# Side-chain swaps in an antibody Fv designed against PqqD

The target is bacterial pyrroloquinoline quinone biosynthesis protein PqqD: MEPTDLKDLTFSKKEDFVTREIAGETIIVPIRKQAGDLESIYTLNELGTTIWGMIDGKTKVSKIIEAIHENYNTSRENAARDVVEFLQSLEEARLIQSSK

The starting Fv, numbered sequentially along each chain, is: VH: EVQLVESGGGLVQPGGSLRLSCAASGFLFLLYALNWVRQAPGKGLEWVGEIKPSVYDYTTHYAESVKGRFTISRDDSKNSLYLQMNSLKTEDTAVYYCARLVSNNNPFVKLPPYKDPWGQGTTVTVSS VL: DIVMTQTPLSLSVTPGQPASISCKSSQSLVDSDGNTYLNWVLQKPGQSPQRLIYEASNRDSGVPDRFSGSGSGTDFTLKISRVEAEDVGVYYCMQRVSRVTFGQGTKLEIK

Every structure and outcome here comes from a model's prediction, not from an experiment.

## Trial 1: heavy valine 109 to glycine

Heavy Val109 in CDR-H3 rests against target Leu44 and Phe86. Removing its side chain is predicted to improve binding, and this design becomes the current lead. Glycine only grazes target Thr43, Leu44 and Asn45, but heavy Leu111 now reaches target Phe86 and Leu90. The extra room or flexibility probably lets the loop settle better.

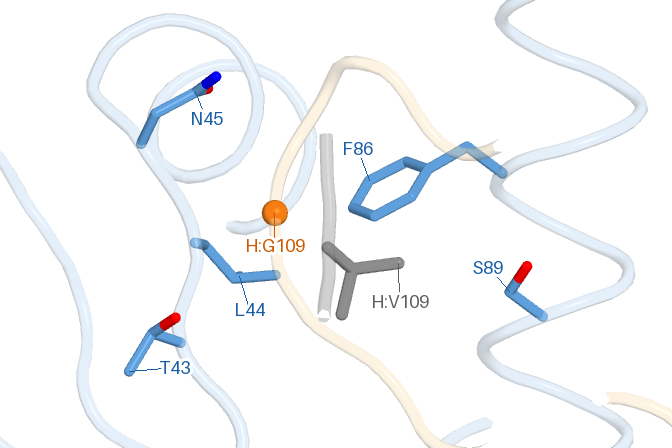
Heavy valine 109 (gray) to glycine (orange), with target Thr43, Leu44, Asn45 and Phe86 (blue). Throughout, dashed lines are the polar contacts of just the one model drawn; only those that persist from model to model count as bonds in the text.

## Trial 2: heavy tyrosine 114 to isoleucine, light arginine 96 to leucine

Heavy Tyr114 in CDR-H3 lies on target Gln88 and Ser89, hydrogen-bonding to Ser89 and the Glu85 backbone. Light Arg96 in CDR-L3 has no consistent target contact. The double swap is superior by the score and is kept. Isoleucine preserves the packing without the hydrogen bonds, heavy Lys115 gains contact with target Glu92, and light Leu96 stays off the interface. Neither swap can be credited alone.

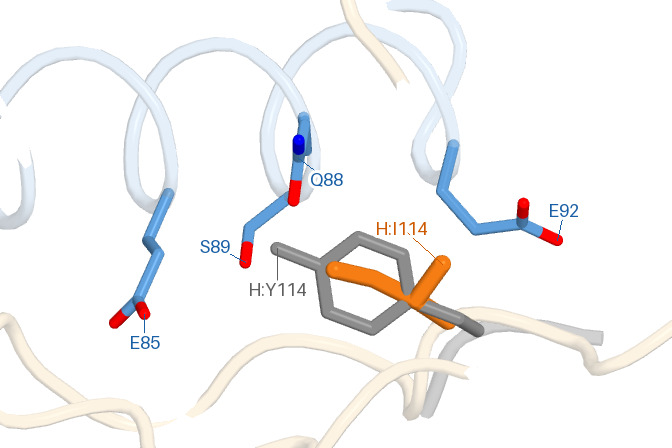
Heavy tyrosine 114 to isoleucine, with target Glu85, Gln88, Ser89 and Glu92.

## Trial 3: heavy leucine 111 to valine

Heavy Leu111 in CDR-H3 sits between a target strand (Tyr42, Leu44) and helix (Phe86, Ser89, Leu90). With valine, the design is predicted to bind worse than the current lead, so leucine stays. Only target Tyr42 and Ser89 remain in contact, suggesting that valine is too short to fill this hydrophobic groove.

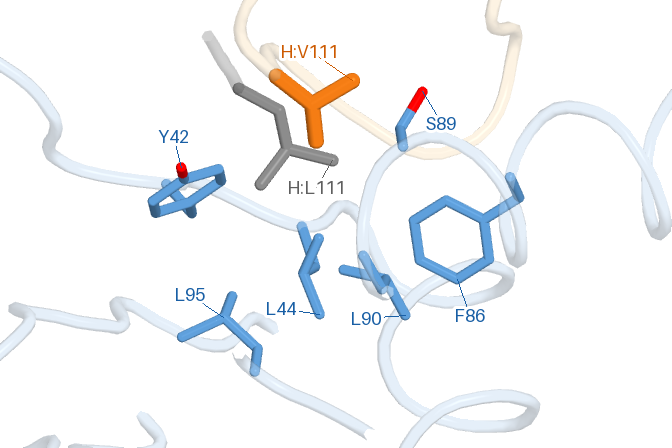
Heavy leucine 111 to valine, with target Tyr42, Leu44, Phe86 and Leu90.

## Trial 4: heavy leucine 31 to glycine, serine 54 to glutamate, phenylalanine 108 to tyrosine

Heavy Leu31 in CDR-H1 touches target Leu6, Leu87, Gln88 and Glu91, and heavy Ser54 in CDR-H2 hydrogen-bonds to the target Leu6 backbone. Heavy Phe108 in CDR-H3 nestles among target Leu47, Gly48, Ile51, Asp82 and Phe86. These swaps are predicted to impair binding severely and are discarded. The complex can no longer be modelled with confidence. Lost packing, a charge near target Asp5 or a hydroxyl in a largely nonpolar pocket could each contribute.

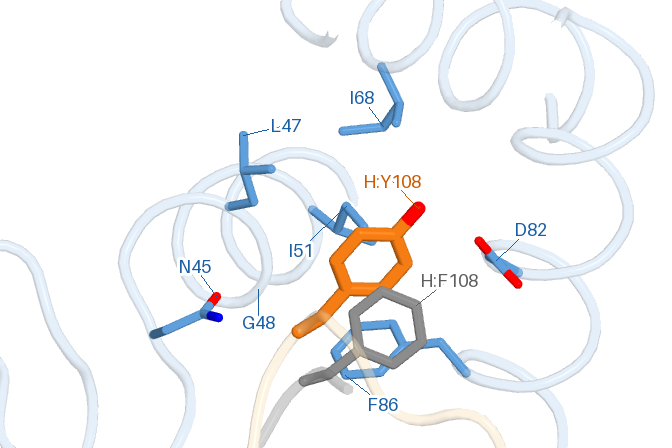
Heavy phenylalanine 108 to tyrosine, with target Leu47, Ile51, Asp82 and Phe86.

## Trial 5: heavy isoleucine 114 to arginine

Heavy Ile114 leans on target Gln88 and Ser89. Arginine leaves predicted binding about level with the current lead and is not adopted. It hydrogen-bonds to both residues and reaches target Glu85 and Glu92, but CDR-H1 loses contacts with target Leu87 and Glu91, possibly offsetting the gain.

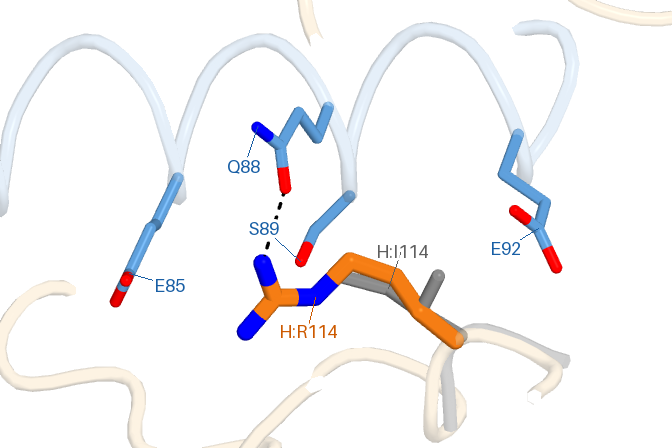
Heavy isoleucine 114 to arginine, with target Glu85, Gln88, Ser89 and Glu92.

## Trial 6: heavy tyrosine 32 to histidine

Heavy Tyr32 in CDR-H1 lies against target Gln88, hydrogen-bonding to its backbone and to Glu91. Histidine is far inferior by the score, and the current lead stands. It still bonds to target Gln88 but not Glu91, while heavy Leu28 and Leu31 lose backbone hydrogen bonds to the same helix. Tyrosine's reach may hold the whole loop in register.

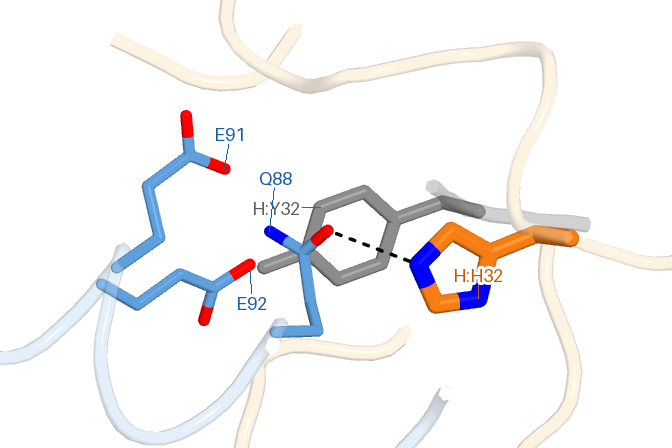
Heavy tyrosine 32 to histidine, with target Gln88, Glu91 and Glu92.

## Trial 7: heavy isoleucine 114 to leucine

Heavy Ile114, touching target Gln88 and Ser89, is exchanged for its isomer. Predicted binding is essentially unchanged, so isoleucine remains. Leucine trades target Ser89 for Glu92, and the position appears to tolerate different shapes as well as a positive charge.

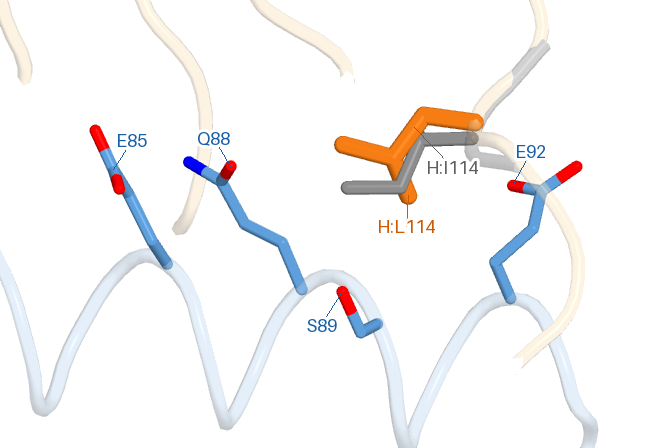
Heavy isoleucine 114 to leucine, with target Gln88, Ser89 and Glu92.

## Trial 8: heavy proline 107 to lysine

Heavy Pro107 in CDR-H3 hydrogen-bonds through its backbone to target Asn45. The lysine variant is predicted to bind better and becomes the current lead. It keeps that bond and adds salt bridges to target Asp82 and Glu85, which likely outweigh repulsion from nearby target Arg81.

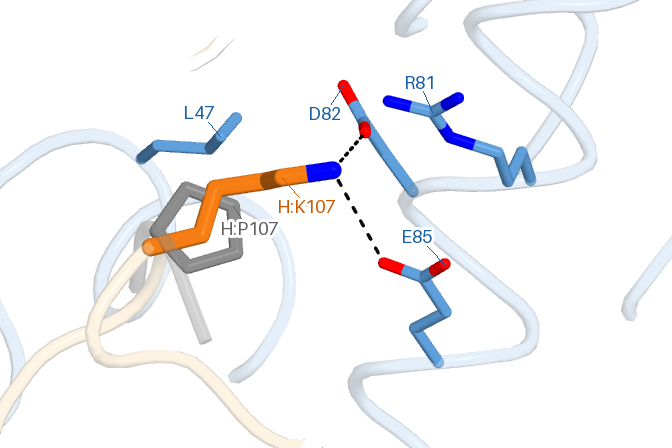
Heavy proline 107 to lysine, with target Arg81, Asp82 and Glu85.

## Trial 9: heavy tyrosine 56 to phenylalanine, glycine 109 to valine

Heavy Tyr56 in CDR-H2 contacts target Arg81, while heavy Gly109 skims target Thr43 through Asn45. The pair is predicted to impair binding greatly and is dropped. Phenylalanine spreads over target Ala80, Arg81 and Val84, and valine regains Leu44 and Phe86. However, heavy Lys107 loses its bridge to target Glu85, and heavy Lys110 a bond to target Thr43. Given trial 1, valine displacing CDR-H3 is the likelier cause.

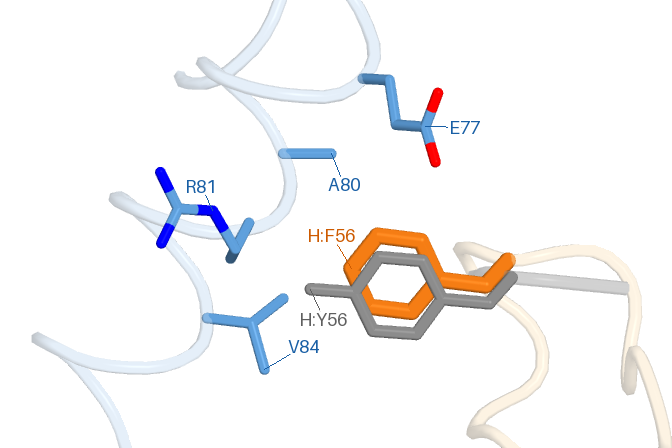
Heavy tyrosine 56 to phenylalanine, with target Ala80, Arg81 and Val84.

## Trial 10: heavy lysine 115 to arginine

Heavy Lys115 in CDR-H3 forms a salt bridge with target Glu92. Arginine is comparable by the score, so the current lead keeps lysine. The bridge persists, suggesting that either positive side chain serves.

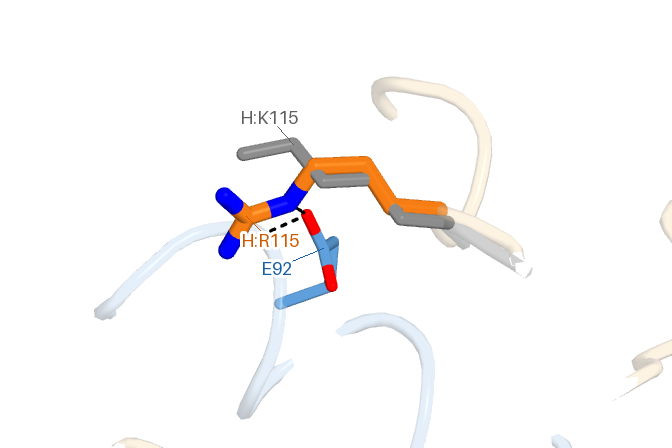
Heavy lysine 115 to arginine, with target Glu92.

## Trial 11: heavy valine 55 to phenylalanine

Heavy Val55 in CDR-H2 fits against target Leu6 and Val84. The phenylalanine variant is predicted to bind worse and is set aside. The ring reaches target Lys7, Ile65 and Ala80 but leaves Leu6, and heavy Ser54 loses its hydrogen bond to target Asp5. The added bulk probably shifts the loop.

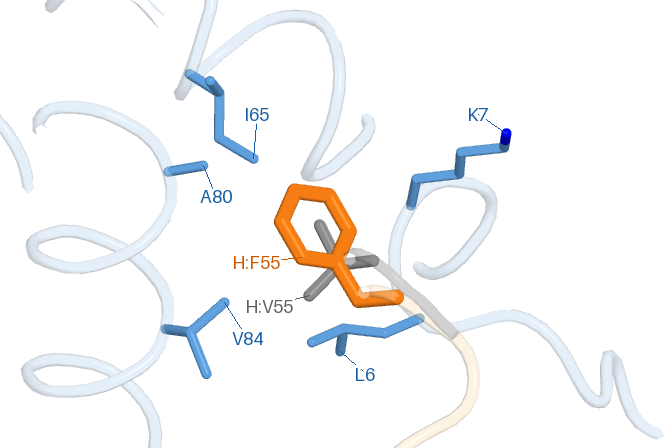
Heavy valine 55 to phenylalanine, with target Leu6, Lys7, Ile65, Ala80 and Val84.

## Trial 12: heavy tyrosine 32 to asparagine, serine 54 to threonine, valine 55 to threonine

Heavy Tyr32 and Ser54 hydrogen-bond to target Glu91 and Asp5, respectively, and heavy Val55 touches target Leu6 and Val84. By the score, the combination is far inferior to the current lead and is not kept. Both bonds and the target Val84 contact vanish, as do CDR-H1 backbone bonds. The resemblance to trial 6 implicates the missing tyrosine, though the threonines may contribute.

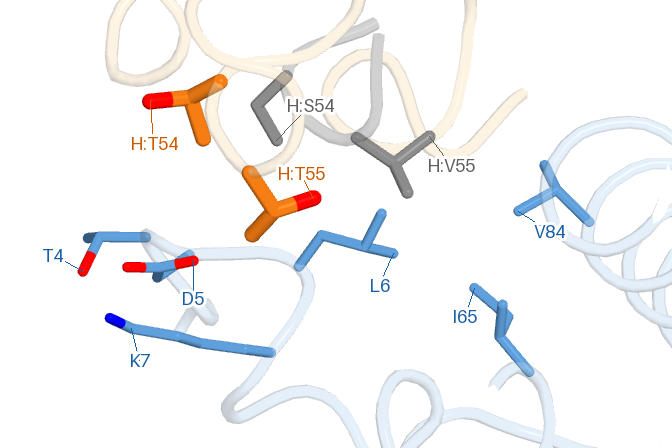
Heavy valine 55 to threonine and serine 54 to threonine, with target Asp5, Leu6, Lys7 and Val84.

## Trial 13: heavy tyrosine 56 to phenylalanine, lysine 110 to aspartate, lysine 115 to arginine

Heavy Tyr56 touches target Arg81, heavy Lys110 in CDR-H3 pairs its backbone with target Thr43, and heavy Lys115 bridges to target Glu92. Together the swaps are predicted to improve binding, and all enter the current lead. Phenylalanine adds nonpolar contact with target Ala80 and Val84, aspartate keeps the backbone bonds, and arginine keeps the bridge while nearing target Arg94. Arginine alone made little difference, so the added packing or the charge reversal may be responsible, but neither is isolated.

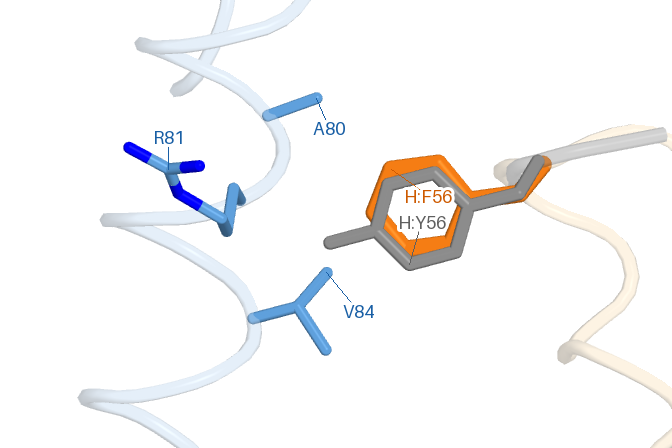
Heavy tyrosine 56 to phenylalanine, with target Ala80, Arg81 and Val84.

## Trial 14: heavy glycine 109 to valine, aspartate 110 to lysine

Heavy Gly109 brushes target Thr43 through Asn45, and the heavy Asp110 backbone bonds to target Thr43. With both reverted, the design is predicted to bind much worse, leaving the current lead in place. Valine again meets target Leu44 and Phe86, while a bond to Thr43 is lost. As in trial 9, valine may crowd the loop, although lysine could share the blame.

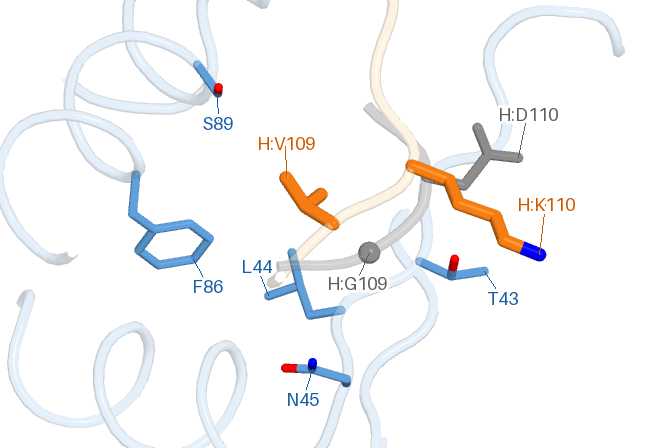
Heavy glycine 109 to valine and aspartate 110 to lysine, with target Thr43, Leu44 and Phe86.

## Trial 15: heavy serine 103 to aspartate

Heavy Ser103 in CDR-H3 has no lasting contact with the target. Predicted binding hardly moves with aspartate, and serine stays. The new carboxylate lies near target Glu85, but solvent may screen the repulsion.

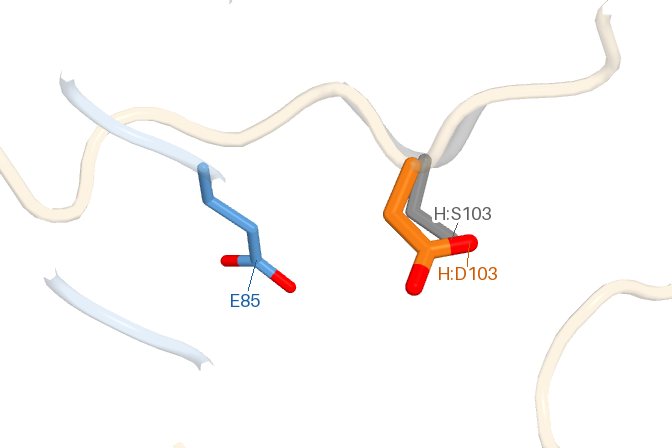
Heavy serine 103 to aspartate, with target Glu85.

## Trial 16: light valine 97 to tyrosine

Light Val97 in CDR-L3 lies outside the interface. Tyrosine is about equal by the score and is not carried forward. It also makes no stable target contact, which probably explains the result.

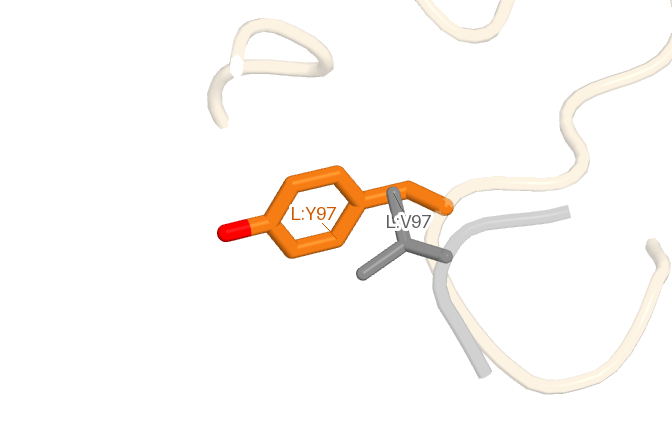
Light valine 97 to tyrosine, with no target residue close enough to draw.

## The final design and what the target wants

The best design comes from trial 13 and is predicted to bind far better than the start, with a confidently modelled interface. It carries heavy Phe56, Lys107, Gly109, Asp110, Ile114 and Arg115, plus light Leu96.

Its sequence is: VH: EVQLVESGGGLVQPGGSLRLSCAASGFLFLLYALNWVRQAPGKGLEWVGEIKPSVFDYTTHYAESVKGRFTISRDDSKNSLYLQMNSLKTEDTAVYYCARLVSNNNKFGDLPPIRDPWGQGTTVTVSS VL: DIVMTQTPLSLSVTPGQPASISCKSSQSLVDSDGNTYLNWVLQKPGQSPQRLIYEASNRDSGVPDRFSGSGSGTDFTLKISRVEAEDVGVYYCMQLVSRVTFGQGTKLEIK

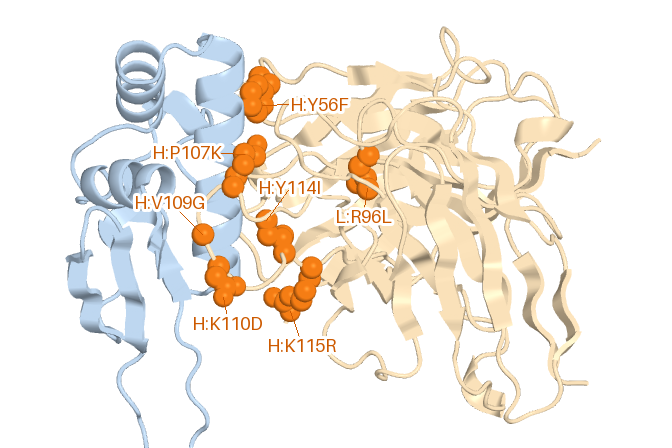
The final complex, with the target pale blue, the binder pale orange and side chains that differ from the start as orange spheres.

The predictions favor an interface carried by the heavy chain. In CDR-H3, they favor glycine at heavy 109, flanked by backbone pairing with target Thr43 and Asn45, and large hydrophobic side chains, heavy Phe108 and Leu111, around target Phe86. Positive charges suit the target's acidic helix: heavy Lys107 faces target Asp82 and Glu85, while heavy Arg100 and either lysine or arginine at heavy 115 face target Glu92. Heavy 114 accepts isoleucine, leucine or arginine.

Elsewhere, the predictions favor heavy Tyr32 bonded to target Glu91, with the CDR-H1 leucines and compact heavy Ser54 and Val55 retained. Heavy Phe56, heavy Asp110 and light Leu96 are supported only in combination with other swaps. The changes to avoid are valine at heavy 109 or 111, a bulky ring at heavy 55 and a shorter polar residue at heavy 32.